The target is a SWIM-type domain-containing protein from Sulfolobaceae.

Target sequence: MLYVSRNGKVRINYLKREDSLLIAKGEVASSSKPNVFHKVEIVYSFEKKYLIRGSCDCEISSFYGICKHQLMLLYVSLRARKKISKTL

Starting nanobody (the binder), numbered sequentially rather than by an antibody scheme: EVKLVESGGGLVQPGGSLRLSCAASGSSIFNIIMGWYRQTPGKQRDLVADILFDELAEYGDSVKGRFTISRDNTKNTVYLQMNSLKPEDTAVYYCYGSAFFTRDYWGQGTQVTVSS

In silico complex, binder last:
Amino acid sequence: MLYVSRNGKVRINYLKREDSLLIAKGEVASSSKPNVFHKVEIVYSFEKKYLIRGSCDCEISSFYGICKHQLMLLYVSLRARKKISKTL
Amino acid sequence: EVKLVESGGGLVQPGGSLRLSCAASGSSIFNIIMGWYRQTPGKQRDLVADILFDELAEYGDSVKGRFTISRDNTKNTVYLQMNSLKPEDTAVYYCYGSAFFTRDYWGQGTQVTVSS
């Protein structure tokens, strides 16, 4: 586990930048089920400024393909990349 | 077209408080992140605070514990409660909105001055 958000809702297990892409994998707390975390993976393009790929094991993502958990992982990952770099 | 309108700036003594508001108006808004940056003359804009939906907030190191960001999605409005203000908080505060699929939007700025 590389990083945990201040409220504990987002846990980053993998974070890497390859050229213009940000690849993140982690866990995001369910808002409806206490103590449940969803597995989330994203690939974000800095060049195109959107998610190229994303997955989540929540019901919303299974039905719609995208969910707020993916966006929460992205938000934290963009901030954590800066903090992780300063620590290492 | 998205417009961001800040209000609540002004002059306040050290130790005082101000509450900034920023309302988003225009076509249907996908401003997933809303928040504030601040700028003093000759410097780059620095993050003060932003908030994703109403779930996740981040603060600049110099304002942690003194400032609180909150958001009312029913009014497309974000608020910044600024307590224990210091002279170094003097700046123009810019509201911004960001969506991962669109460009960032910026307000015109509101002056906050903390002076004896």

All structures and binding outcomes here are computed predictions, with no measurements behind them.

## Candidate 1: A57T

Next to the starting design, the A57T variant is predicted to bind better. In CDR2, alanine grazes target R6 and Y75, and threonine grazes only Y75. Binder L56 gains contact with target V10, while binder D50 loses its backbone hydrogen bond to Y75. Any benefit therefore seems indirect. This candidate becomes the reference, the design on which further swaps are made.

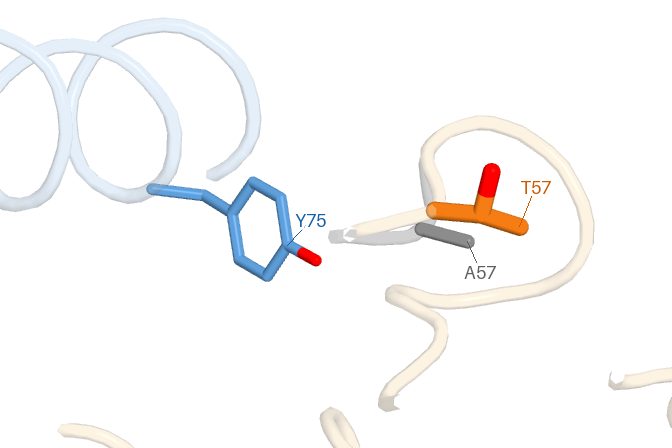
A57T beside target Y75, with the old side chain gray, the new one orange and target residues blue. The close-ups each come from a single predicted structure, whose polar contacts are dashed; the text follows the consensus of the predictions, so the two can differ.

## Candidate 2: L56Y and F101N

With L56Y and F101N, predicted affinity falls sharply. In the reference, binder L56 rests against target V10, M72, Y75 and V76, and F101 in CDR3 meets target L51, I66 and L71. The variant has no reliable modelled pose. Crowding by tyrosine or loss of the phenyl ring could be responsible. Neither swap is kept.

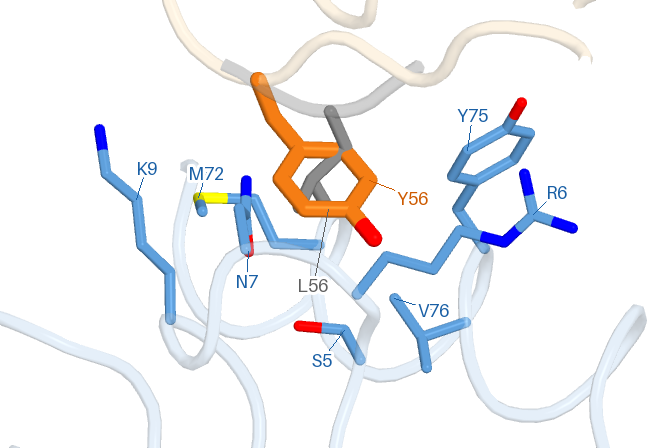
L56Y with target residues including M72, Y75 and V76.

## Candidate 3: L56I

Built from the reference, the L56I variant is predicted to be the weaker binder. Isoleucine keeps contact with target Y75 but loses V10, M72 and V76. It is as hydrophobic as leucine but branches closer to the backbone, which suggests that this site selects for shape. L56 stays.

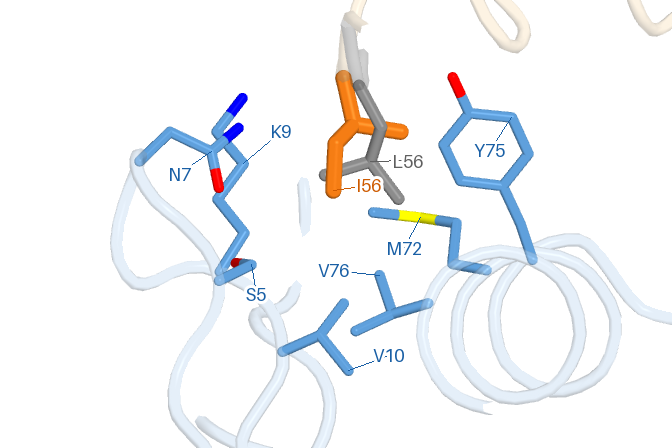
L56I with target residues including V10, M72, Y75 and V76.

## Candidate 4: E58W and D104E

When E58W and D104E are introduced, the modelled complex is tighter. Binder position 58 trades a salt bridge with target K83 for a broad ring lying against Y3, R79, A80 and K83, and adds a backbone hydrogen bond to Y75. Binder L47 now reaches R79, D61 pairs with K83, and D50 regains its backbone bond to Y75.

Position 104 has no lasting target contact before or after. Tryptophan is thus the likelier cause, although this pair cannot prove it. Both swaps enter the reference.

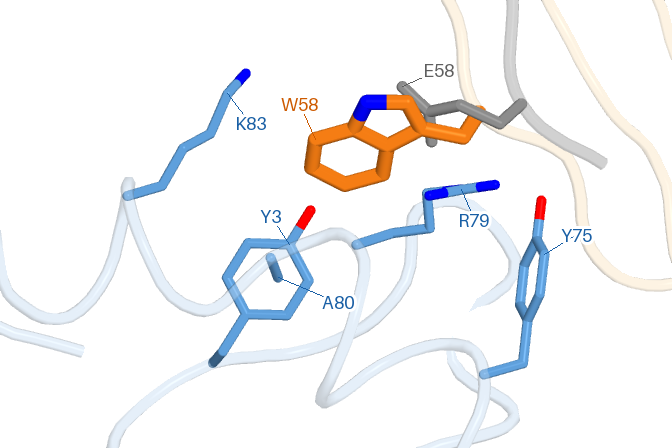
E58W with target Y3, Y75, R79, A80 and K83.

## Candidate 5: W58H

The prediction for W58H is that binding is far down. Histidine retains the backbone bond to target Y75 and contact with R79, but loses Y3, A80 and K83. The links from binder L47 to R79 and D61 to K83 also disappear. The smaller, more polar ring probably cannot cover this surface, and W58 stays.

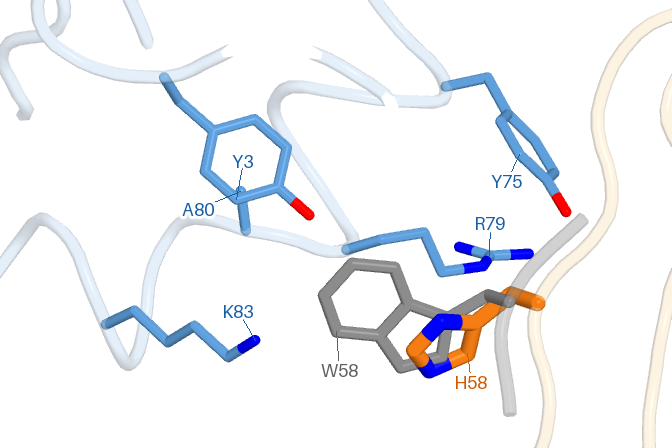
W58H with target Y3, Y75, R79, A80 and K83.

## Candidate 6: I33V, L52I and W58F

Once I33V, L52I and W58F are introduced, the nanobody is expected to bind far more weakly. All the original residues touch target Y75, with L52 also meeting M72 and W58 covering the patch around R79. The swaps are conservative, yet no dependable pose emerges, and their effects cannot be separated. The reference stands.

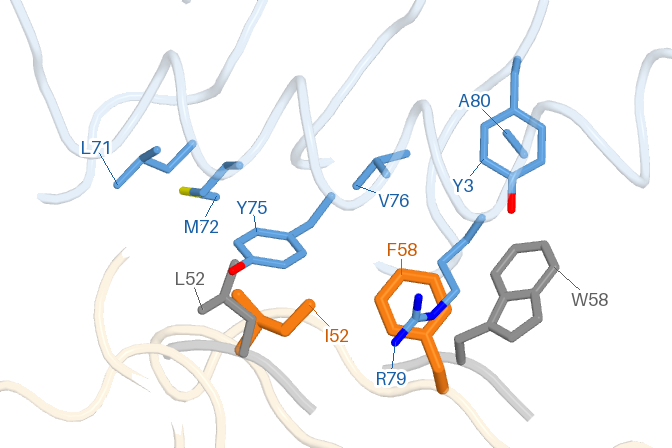
W58F and L52I with target residues including M72, Y75, R79 and A80.

## Candidate 7: I33V

Compared with the reference, the I33V variant is predicted to bind about equally well. Both side chains sit against target Y75 from CDR1, so isoleucine's extra carbon appears dispensable. This swap alone is unlikely to explain candidate 6. It is not adopted here.

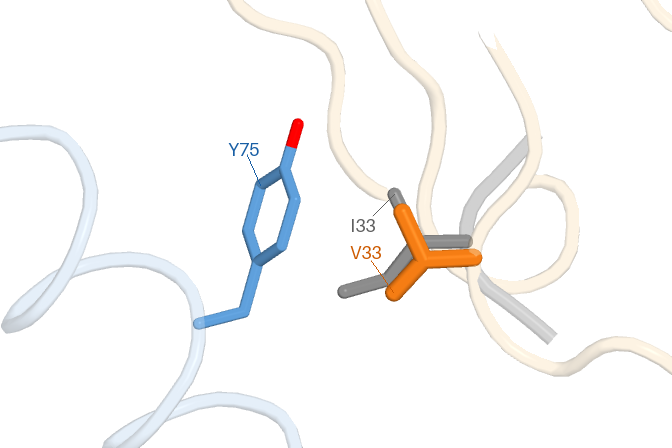
I33V beside target Y75.

## Candidate 8: I33V and W58E

With I33V and W58E, affinity will probably drop steeply. Valine still touches target Y75. Glutamate keeps the backbone bond to Y75 and contact with R79, but gives up Y3, A80 and K83. Binder L47 and D61 lose their partners, and D50 loses its backbone bond. Because I33V alone is neutral, the loss points to W58E. Both swaps are discarded.

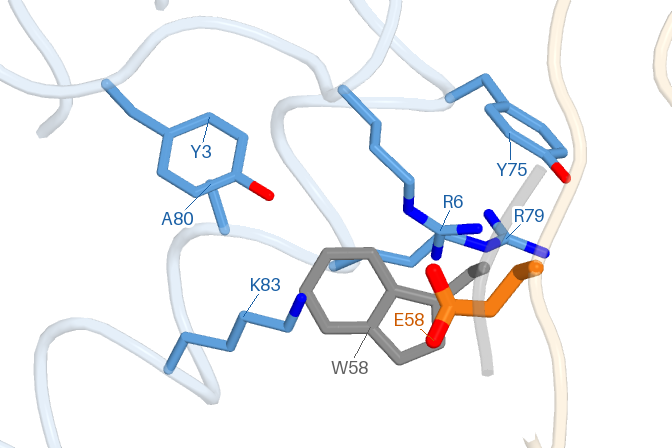
W58E with target residues including Y3, R79, A80 and K83.

## Candidate 9: W58Y

The W58Y variant, made from the reference, is the weaker binder in the prediction. Like histidine, tyrosine holds target Y75 and R79 but misses Y3, A80 and K83. The salt bridge from binder D61 to K83 breaks, although L47 stays on R79. The milder penalty suggests that tyrosine's larger ring replaces more of tryptophan's surface. W58 is retained.

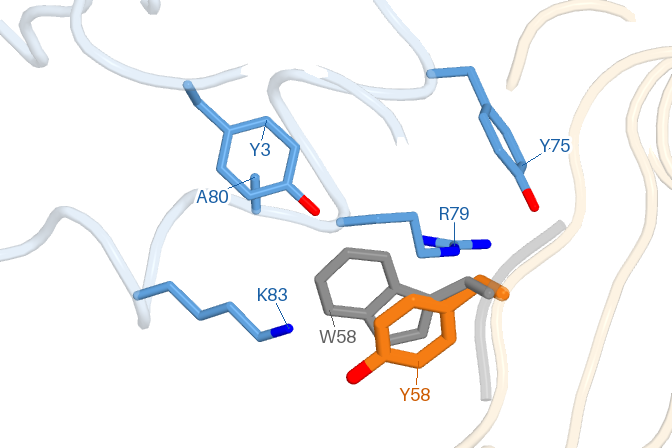
W58Y with target Y3, Y75, R79, A80 and K83.

## Candidate 10: Y96W

When Y96W is introduced, the computed complex is weaker. Binder Y96, at the base of CDR3, hydrogen-bonds to target R79, whereas tryptophan lacks the hydroxyl and only brushes it. Binder W58 and D61 also lose hold of target K83. The extra bulk may disturb this end of the interface, and Y96 stays.

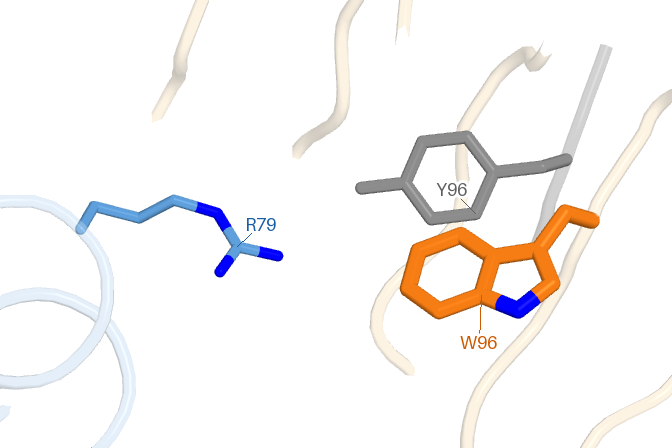
Y96W beside target R79.

## Candidate 11: D50F, W58E and Y96W

For D50F, W58E and Y96W together, predicted binding is sharply down. Binder D50 hydrogen-bonds to target Y75 and forms a salt bridge with R79, and a phenylalanine side chain can do neither. W58 and Y96 also engage R79 in the reference. No trustworthy pose results, and the other swaps are already implicated in losses, so D50F's share is unknown. None is kept.

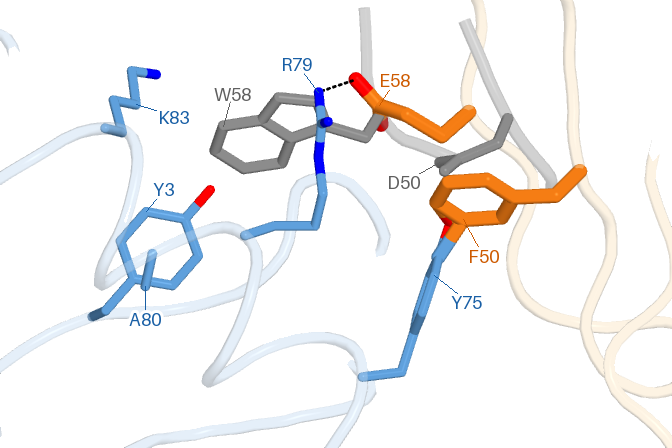
W58E and D50F with target Y3, Y75, R79, A80 and K83.

## Candidate 12: I33V, S98N and A99R

Once I33V, S98N and A99R are introduced, the nanobody becomes a tighter binder in the model. Position 33 stays against target Y75, while CDR3 positions 98 and 99 make no persistent target contact in either form. Binder F101 gains a backbone hydrogen bond to target Y44 and contact with Y75. Binder L52 reaches target L71, and F100 loses L74.

Since I33V alone is neutral, the CDR3 swaps may help by reshaping the loop, but neither is isolated. All three enter the reference.

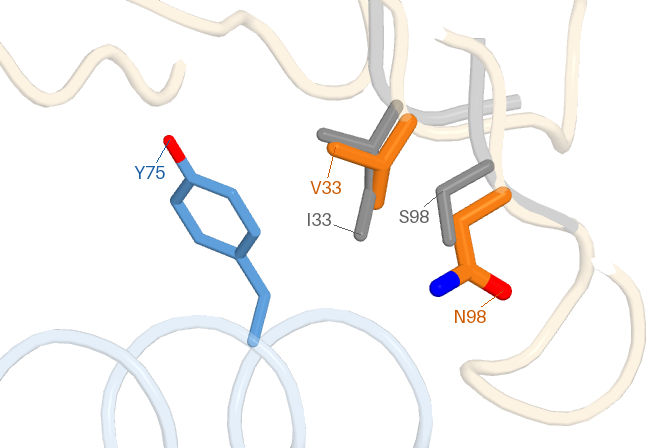
I33V and S98N, with target Y75.

## Candidate 13: I29S

Next to the new reference, the I29S variant is predicted to bind worse. Neither CDR1 side chain holds the target. However, binder L52 and F100 lose target L71, which F101 picks up, and binder T102 loses its hydrogen bond to the target K49 backbone. Isoleucine may support the loops from within. I29 stays.

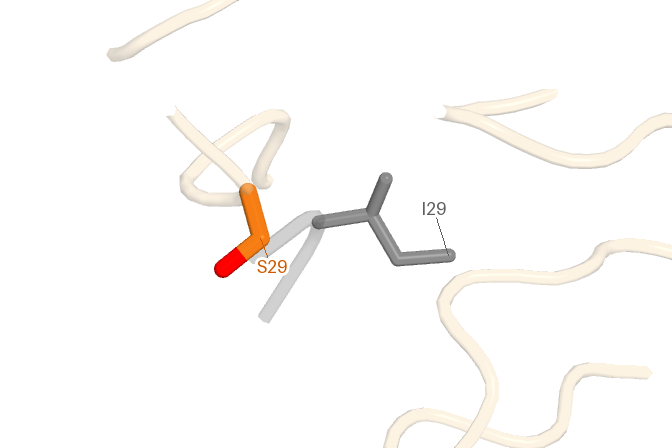
I29S, with the old binder overlaid on the new pose and no target residue near enough to draw.

## Candidate 14: I32H

With I32H, affinity is expected to stay about the same. Neither side chain has a stable target contact in this pose. Binder Y96 gains a hydrogen bond to target R79, while binder T102 exchanges its bond to target K49 for contact with Y50. These shifts may offset each other. The reference is unchanged.

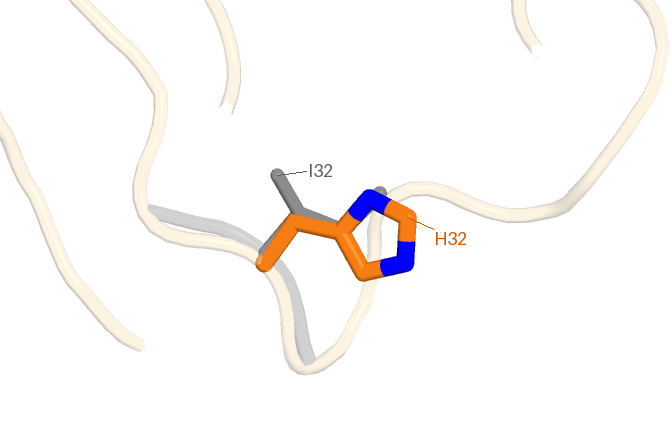
I32H, with no target residue near enough to draw.

## Candidate 15: W58E

Built from the reference, the W58E variant is predicted to be by far the weaker binder. Glutamate preserves the backbone bond to target Y75 but loses R79, A80 and K83. Binder L47 leaves R79, D50 loses its backbone bond, and F101 no longer lies against target Y44. This single swap indicates that a negative charge cannot replace the broad ring, even beside basic target residues. W58 stays.

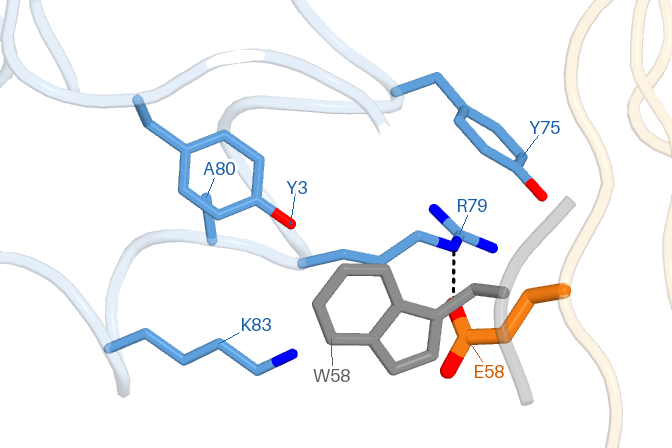
W58E with target Y3, Y75, R79, A80 and K83.

## Candidate 16: N31L, E55K and F101L

When N31L, E55K and F101L are introduced, the predicted complex is much weaker. Binder position 31 loses a marginal contact with target L71. E55K removes salt bridges to target K9 and K68 and a backbone bond to N7, plausibly through charge repulsion. F101L abandons target Y44, L74, Y75 and L78 for I66. Binder L52, F53 and L56 also shed contacts. No single swap can be blamed, and all are dropped.

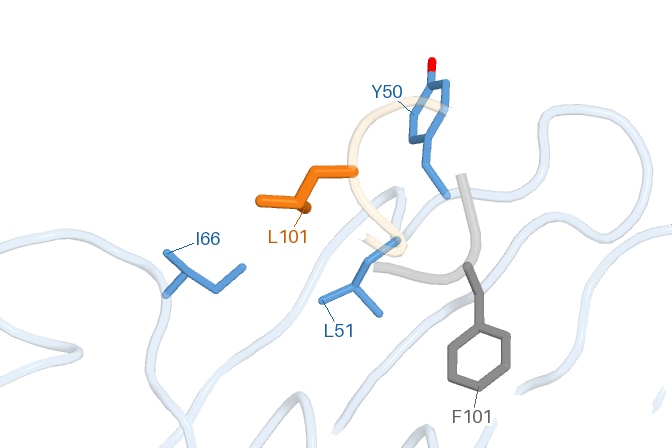
F101L with target Y50, L51 and I66, the old binder overlaid on the new pose.

## Candidate 17: L52I, T57D and W58G

The prediction for L52I, T57D and W58G is a large fall in binding. In the reference, binder L52 meets target L71 and Y75, T57 skims Y75, and W58 covers R79, A80 and K83. The variant yields no credible pose. Losing the ring fits earlier results at position 58, but the other swaps may contribute. The reference stands.

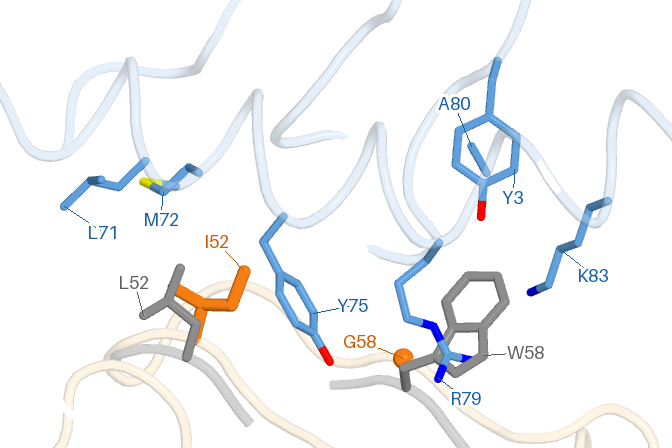
W58G and L52I with target residues including L71, Y75, R79, A80 and K83.

## Final design and target preferences

Candidate 12 is the best overall, carrying I33V, A57T, E58W, S98N, A99R and D104E. It is predicted to bind far better than the starting design, with a confidently modelled interface.

Final sequence: EVKLVESGGGLVQPGGSLRLSCAASGSSIFNIVMGWYRQTPGKQRDLVADILFDELTWYGDSVKGRFTISRDNTKNTVYLQMNSLKPEDTAVYYCYGNRFFTREYWGQGTQVTVSS

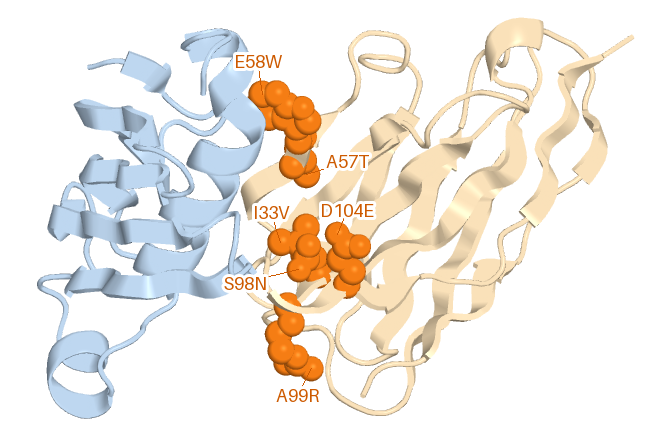
The final complex, with the target pale blue, the binder pale orange and side chains that differ from the start as orange spheres.

The predictions favor a binder that surrounds target Y75 and covers the helical surface from K68 to K83, mainly through CDR2. The clearest preferences are tryptophan at binder position 58, against target R79, A80 and K83, and leucine at 56, against V10, M72, Y75 and V76. Position 33 accepts valine or isoleucine.

Other preferences rest on modelled contacts and combined swaps. Binder L52, F53, F100 and F101 supply nonpolar surface around target L71, M72, L74 and L78. Acidic D50 complements target R79, and E55 complements K9 and K68.

The predictions argue against smaller or charged residues at binder position 58, isoleucine at 56, tryptophan at 96 and serine at 29, and less directly against lysine at 55.